Designing a nanobody against a DUF1667 domain-containing protein from Mycoplasmatota

Target sequence: MRYKQQMICINCPMGCQMEVVVEDGEIKSIENYSCQRGVEYAKKEITNPKRTITSILPVVGGDLSMVSVKTNADIPKDKISACMRVMKDLSVNAPIMIGDVIVKNICDTGIDIIATKKVEKKE

Starting nanobody, numbered sequentially: DVQLQASGGGSVQAGGSLRLSCVASQNINNFYLMGWYRQVPGSQRERVALIINENIQYAGSVEGRFTISRDNAKNSIYLQMNNLKPEDSAVYYCRAVYDEGYWGQGTQVTVSS

The predicted pose of the binder on its target:
């Protein structure tokens, strides 16, 4: 499959709008770049896509039974399935504050799972 | 294929201690999660203690009494159970997660009053 992808280089003060032609998962061409850092940026974005994950986890002893969580940064696409599988085993003890780290360095990504919802202890 | 062999169960009086062991058929550094669940007949398996990479989580009912640990050289994890209560009686299962989730066979723990 061949397609064109527009990308803006964040390493260049000009913000060059590059065109990247991708075919069968490989970069075929990169146009409208002004330096090697733009080429390297395009290669990373195409060959190592990253995503933020959001989910909900069971809460023990809370005024709510579930808490929303997310990764605190994007993680590699190829780690998403492993992260989701690990999260299926997790629960969280109340109380929970927004920003609480639930799991540090999930799946060896260097990225944390954090809470996005406050959950009080059940009275 | 991953195999998990749990052992160390037995009978003990309340207030006693037991240590469970789980030996994996591959390097435990490969797993993103390892730990222990327990099940009483007629109920779902419940989480007891998990090692998730750099993190350890305990069920509230066992926190302060149970300690999970790992020994990479022996390819094993352990559950040290102190101050045991009759409510801790269950079949204890070893759990591991990497590309899939894996279960060990289980070891019976019985705590009498």
């Amino acid at each position: 499959m061949r397609y064109k992808q527009q990308m803006i280089c964040i390493n260049c003060p000009m913000g060059c709008q590059m065109e990247v032609v991708v075919e069968d998962g490989e970069i075929k061409s990169i146009e409208n770049y002004s330096c090697q850092r733009g080429v390297e940026y395009a290669k990373k974005e195409i060959t190592n896509p990253k995503r933020t994950i959001t989910s909900i986890l069971p809460v023990v002893g809370g005024d709510l039974s579930m808490v929303s969580v997310k990764t605190n940064a994007d993680i590699p696409k190829d780690k998403i399935s492993a992260c989701m599988r690990v999260m299926k085993d997790l629960s969280v003890n109340a109380p929970i504050m927004i920003g609480d780290v639930i799991v540090k360095n999930i799946c060896d990504t260097g990225i944390d799972i954090i809470a996005t919802k406050k959950v009080e202890k059940k009275e | 294929d991953v195999q998990l062999q749990a052992s160390g169960g037995g009978s003990v009086q309340a207030g006693g201690s037991l240590r469970l062991s789980c030996v994996a058929s591959q390097n435990i550094n490969n797993f993103y999660l390892m730990g222990w669940y327990r099940q009483v007949p007629g109920s779902q398996r419940e989480r007891v203690a998990l090692i998730i990479n750099e993190n350890i989580q305990y069920a509230g009912s066992v926190e302060g009494r149970f300690t999970i640990s790992r020994d990479n050289a022996k390819n094993s994890i352990y559950l040290q159970m102190n101050n045991l209560k009759p409510e801790d009686s269950a079949v204890y299962y070893c759990r591991a997660v990497y590309d899939e989730g894996y279960w060990g066979q289980g070891t019976q723990v019985t705590v009498s009053s």

Every structure and binding outcome described here is a computational prediction rather than a measurement.

1. Would mutating the nanobody from N to G at position 53 and Y to G at position 98 mature its predicted affinity? Yes, and this variant becomes the best design so far. In CDR2, N53 hydrogen-bonds to target D108 and the N105 backbone, while G53 keeps no stable contact, and neighboring E54 loses its bond to target N105. In CDR3, either residue at 98 only grazes target A82 and R85. These contacts do not explain the gain.

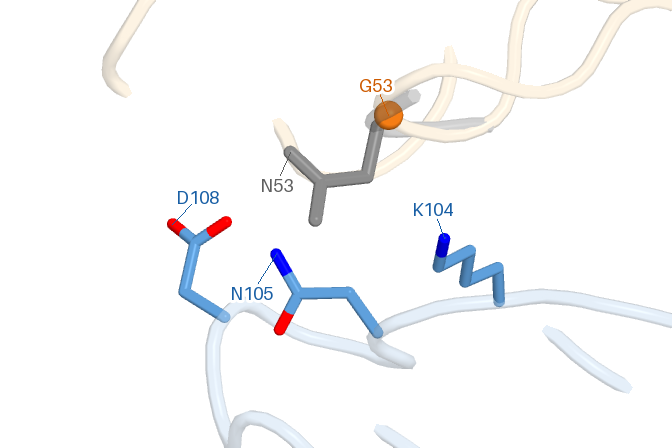
N to G at position 53 near target K104, N105 and D108, with the old side chain gray, the new one orange and target residues blue. The close-ups each come from a single predicted structure, whose polar contacts are dashed; the text follows the consensus of the predictions, so the two can differ.

2. If the best design so far acquires L to H at position 33, I to V at 52 and Q to H at 57, which way does predicted binding move? Sharply downward, with no reliable bound structure. Beforehand, L33 in CDR1 rests on target V86 and D89, I52 meets target L90, and Q57 hydrogen-bonds to the target S91 backbone. Polar histidine may suit V86 poorly, though no mutation is tested alone.

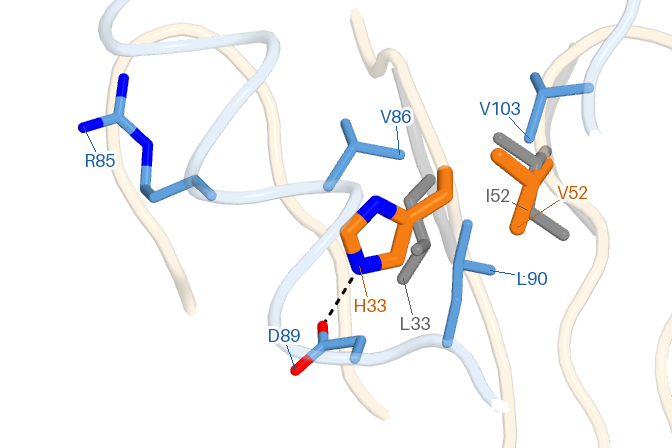
L to H at position 33 and I to V at 52, with target V86, D89, L90 and V103.

3. Is a variant with Y to W at position 32, L to P at 33 and Q to N at 57 predicted to be affinity-enhancing, affinity-reducing or neutral? Strongly affinity-reducing, and its placement is uncertain. The original Y32 hydrogen-bonds to target K79 and lies against A82, C107 and D108. Tryptophan is bulkier and lacks the hydroxyl, while proline restricts the backbone, so either could disturb CDR1.

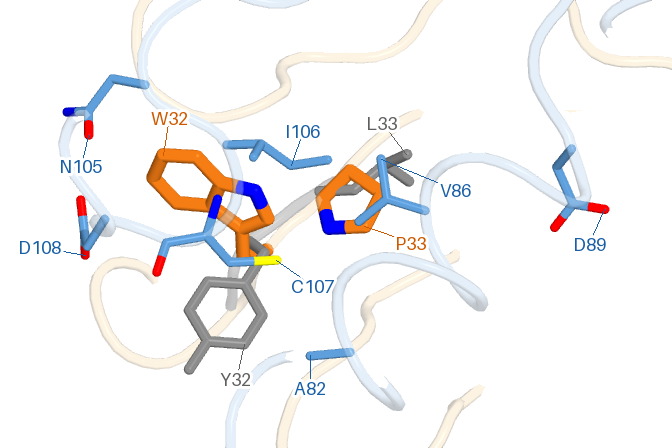
Y to W at position 32 and L to P at 33, with target A82, V86, C107 and D108.

4. Do I to V at position 52 and G to S at 53 bring a predicted gain of affinity? No, it is essentially unchanged, and neither is kept. V52 adds target V103 to the contact with L90. S53 hydrogen-bonds to the target backbone at N105 and C107, and E54 regains its bond to target N105. Extra hydrogen bonds need not help, perhaps because they replace bonds to water.

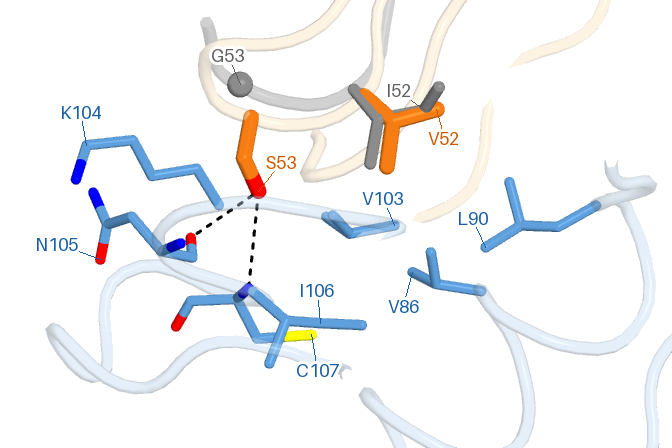
I to V at position 52 and G to S at 53, with target L90, V103, N105 and C107.

5. Would N to S at position 55, V to I at 97 and G to N at 98 count as affinity-maturing? No, they erode predicted affinity. N55 lies against target V103 and K104 and hydrogen-bonds to the K104 backbone, whereas S55 here only brushes that strand. I97 covers target R85 and V86 as valine does, and N98 remains peripheral. The lost strand bond is a plausible cause.

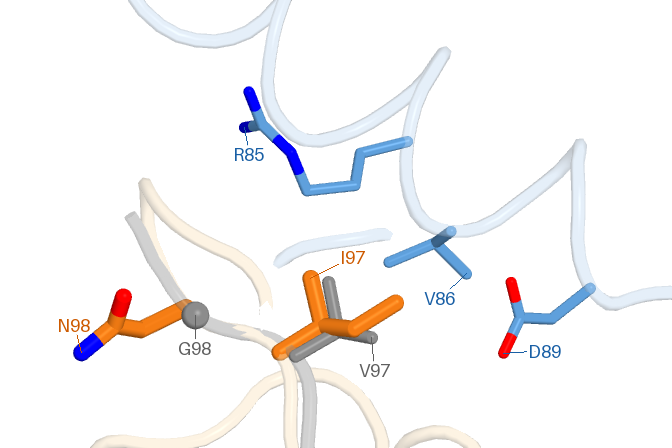
V to I at position 97 and G to N at 98, with target R85, V86 and D89.

6. Given L to F at position 50, I to V at 52 and D to S at 99, where is binding expected to go? Probably nowhere, so the best design so far stands. F50 largely gives up leucine's contact with target D89, while V52 again reaches target V103 and E54 pairs backbones with target K104. S99 still bonds to target R85 through its own backbone. Gains and losses may cancel.

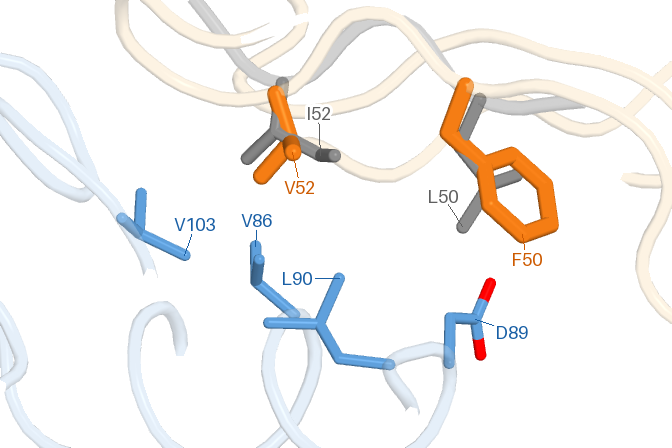
L to F at position 50 and I to V at 52, with target D89, L90 and V103.

7. How should the predicted effect of N to T at position 55 and G to A at 101 be classified? As neutral, and neither is adopted here. Threonine's hydroxyl and methyl group suit the target strand, and T55 retains both the V103 contact and the bond to the K104 backbone. In CDR3, A101 rests on target R85, which glycine only skims, without an evident benefit.

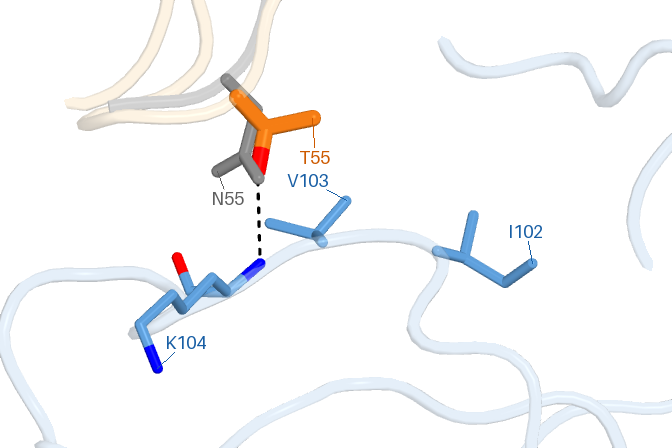
N to T at position 55, with target I102, V103 and K104.

8. Are Y to Q at position 32 and N to G at 55 predicted to raise affinity? No, they reduce it greatly, leaving no dependable model of the complex. Glutamine lacks the ring that covers target A82, C107 and D108, and glycine has no side chain to offer target V103 and K104. Weakening both sites together may be the problem.

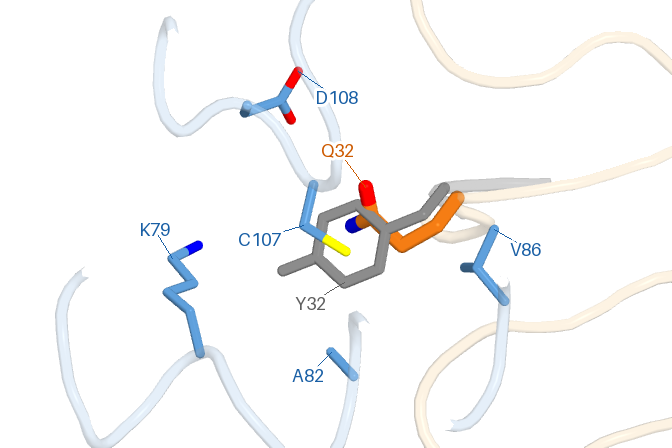
Y to Q at position 32, with target K79, A82, C107 and D108.

9. Would E to A at position 54 and D to E at 99 mature affinity? No, predicted affinity stays flat, and both are set aside. Neither E54 nor A54 holds a lasting target contact in this background. E99 preserves the hydrogen bond to target R85, which comes from the nanobody's backbone and so plausibly survives a change of side chain.

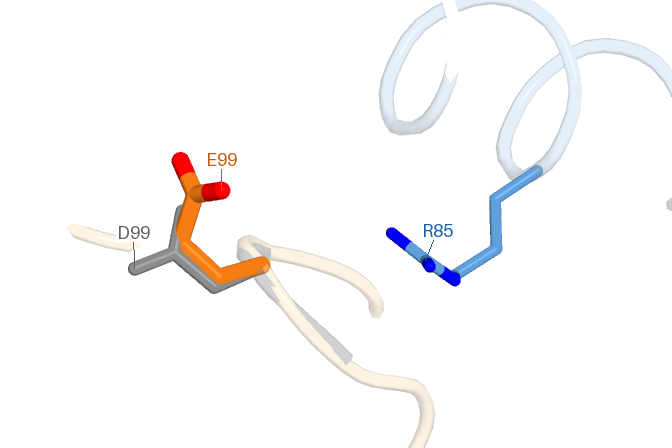
D to E at position 99, with target R85.

10. Suppose the best design so far takes N to E at position 55, Q to F at 57 and G to I at 98: which way does modelled binding move? Steeply downward. E55 touches target K104 but loses the bond to its backbone, which glutamate's side chain cannot donate. F57 trades the bond to target S91 for contact with L90, and I98 only grazes target A82. The new hydrophobic contact apparently does not compensate.

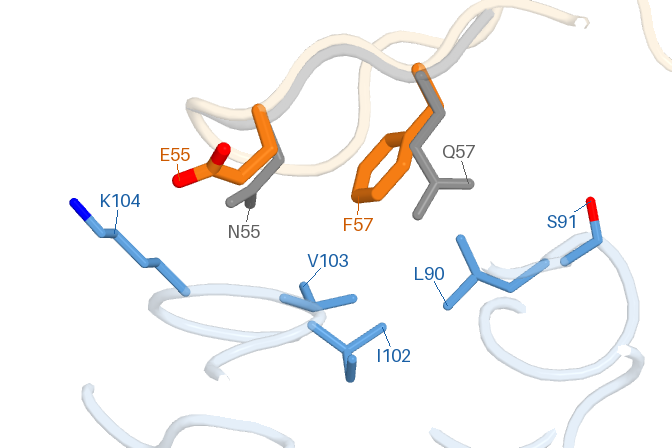
N to E at position 55 and Q to F at 57, with target L90, S91, V103 and K104.

11. Is the variant with Y to R at position 58 and G to A at 101 expected to enhance affinity, reduce it or leave it alone? It enhances predicted affinity and becomes the best design so far. A101 settles against target R85, as it does in neutral variant 7. In CDR2, Y58 skims target N93 and R58 has no persistent contact, so the contacts leave the gain unexplained.

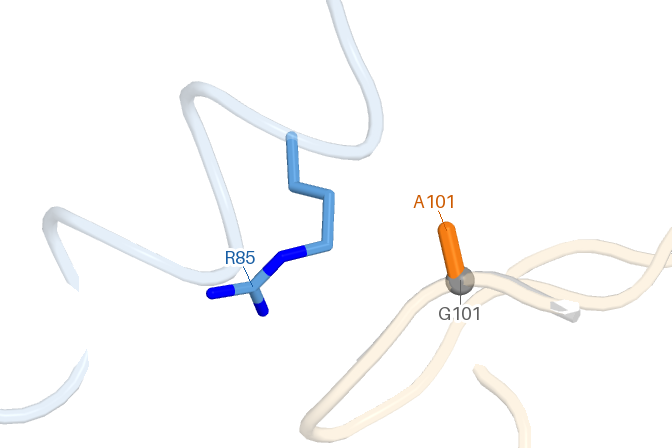
G to A at position 101, with target R85.

12. Is N to S at position 55 with Q to L at 57 a predicted gain-of-affinity change? No, it reduces affinity in the model. S55 loses the bond to the target K104 backbone and only brushes V103. L57 cannot make glutamine's bond to the target S91 backbone, and framework R47 also loses a bond to S91 while gaining contact with target L90. The missing polar links probably matter.

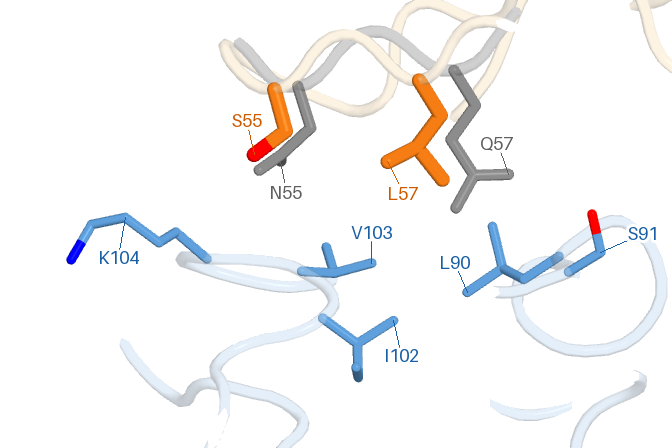
N to S at position 55 and Q to L at 57, with target L90, S91, V103 and K104.

13. Would I to V at position 52, N to S at 55 and Q to L at 57 be considered affinity-maturing? Yes, predicted affinity improves, and all three enter the best design so far. V52 touches target L90 and V103, S55 bonds to the target K104 backbone, and E54 pairs backbones with K104, while L57 stays marginal. Only V52 separates this from variant 12, so it earns the credit in this background. Its smaller size may let CDR2 sit close enough for serine to reach the strand.

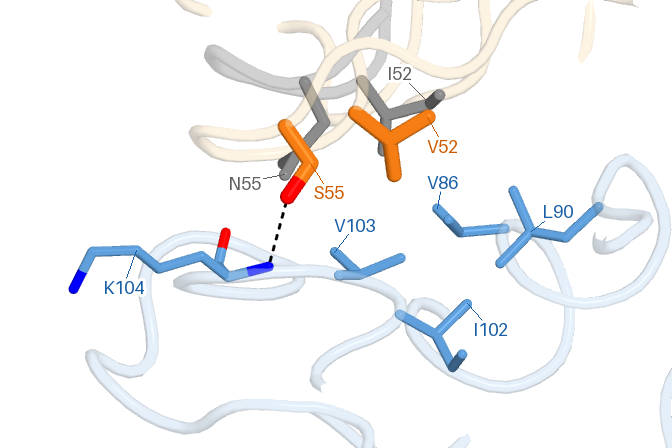
I to V at position 52 and N to S at 55, with target L90, V103 and K104.

14. With G to L at position 53 and D to Y at 99, which direction does predicted binding take? Far downward, and no trustworthy binding arrangement emerges. G53 sits just beside target K104 and N105, where leucine may not fit. Position 99 has accepted serine and glutamate, but tyrosine is larger and could also contribute.

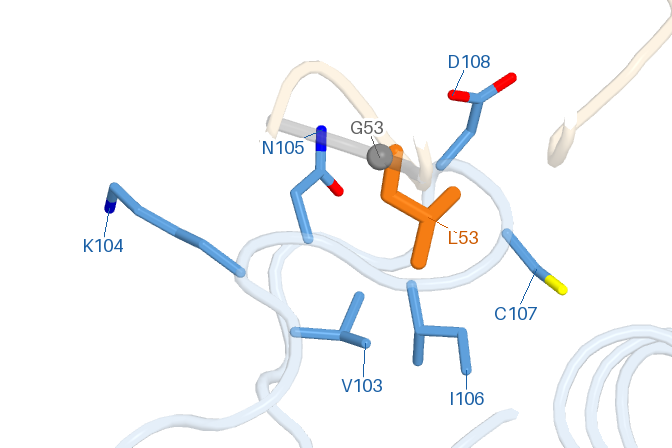
G to L at position 53, overlaid on the earlier design's pose, with target K104, N105 and D108.

15. In the prediction, is G to Y at position 53 with R to L at 58 enhancing, reducing or neutral? Strongly affinity-reducing, again without a reliable complex. In the best design so far, R58 bonds to target N93 through its backbone, which leucine could in principle do too. Crowding at 53 seems likelier, since glycine, serine and asparagine all allow a bound model.

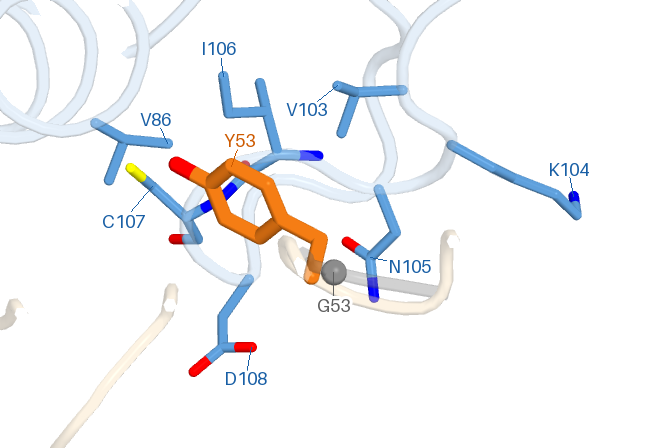
G to Y at position 53, overlaid on the earlier design's pose, with target K104, N105 and D108.

16. Do V to I at position 52 and S to P at 55 yield a predicted affinity gain? No, they cause a large loss. I52 keeps target L90 but loses V103. Proline has no hydrogen to donate, and the bond from position 55 to target K104 disappears, along with E54's backbone pairing. Framework Y37 also loses its bond to the target D89 backbone. CDR2 appears to loosen from the strand.

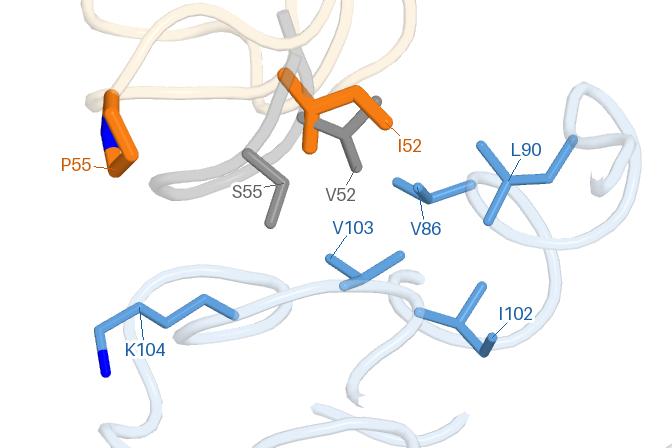
V to I at position 52 and S to P at 55, with target L90, V103 and K104.

17. Would E to H at position 54, A to L at 59 and V to R at 97 mature predicted affinity? No, they erode it severely, and the bound position is uncertain. E54 now forms a salt bridge with target K104 and a hydrogen bond to N105, and histidine removes its negative charge. R97 may be repelled by target R85, against which valine rests. A59 only skims target N93, and the mutations' effects cannot be separated.

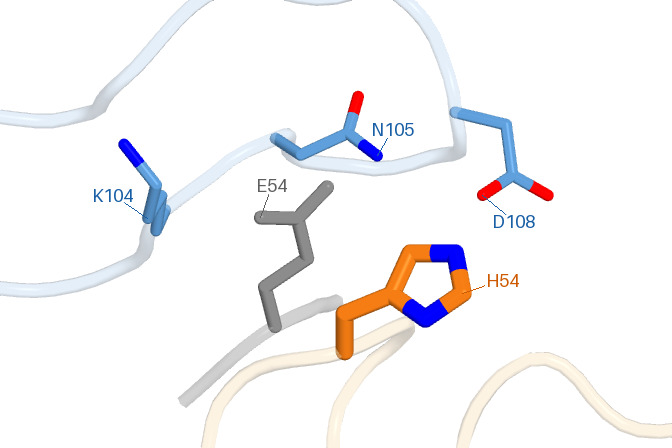
E to H at position 54, with target K104, N105 and D108.

18. If the best design so far gains Y to D at position 32, V to F at 97 and G to Q at 98, where does predicted binding go? A long way down. Y32 covers target A82, V86, C107 and D108, but D32 reaches only C107 and brings a like charge near D108. F97 keeps valine's contacts with target R85 and V86, while Q98 loses glycine's backbone bond to R85. Both losses plausibly contribute.

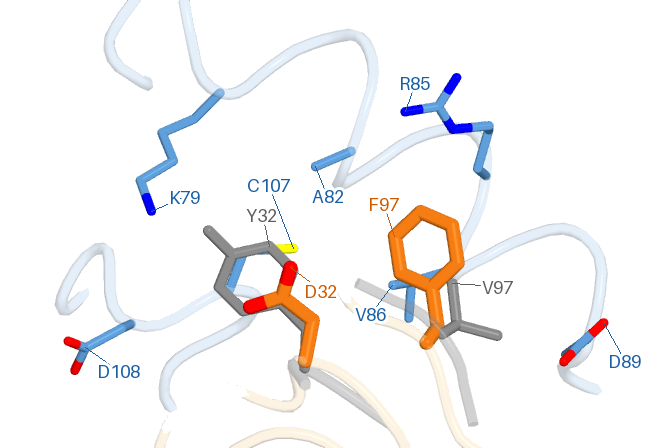
Y to D at position 32 and V to F at 97, with target A82, R85, V86, C107 and D108.

Variant 13 is the best design overall, with a confidently modelled interface and far better predicted binding than the start. It carries V52, G53, S55, L57, R58, G98 and A101.

Final sequence: DVQLQASGGGSVQAGGSLRLSCVASQNINNFYLMGWYRQVPGSQRERVALIVGESILRAGSVEGRFTISRDNAKNSIYLQMNNLKPEDSAVYYCRAVGDEAYWGQGTQVTVSS

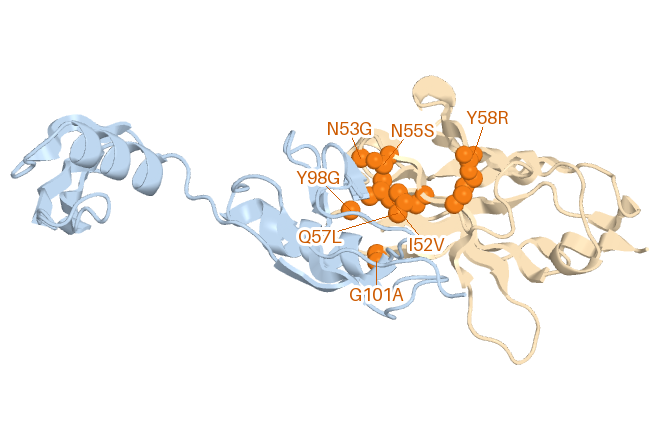
The final complex, with the target pale blue, the nanobody pale orange and side chains that differ from the start as orange spheres.

Along the target's helix, the predictions favor keeping nanobody Y32 and L33 over A82 and V86, with V97 against R85 and the backbones of 98 and 99 bonding to it. Target D89 takes a salt bridge from nanobody R95, hydrogen bonds from Y37 and R47, and contact from L50. Y37, R47 and R95 are never mutated, so their importance is inferred from structure alone.

At target L90 and the V103–K104 strand, the predictions favor a compact CDR2: valine at 52, a small residue at 53, glutamate at 54 beside the lysine, and a hydrogen-bond donor at 55. Serine serves there when paired with V52. The predictions disfavor bulk at 53, proline or glutamate at 55, and replacing Y32 or L33, although each warning comes from variants carrying several mutations.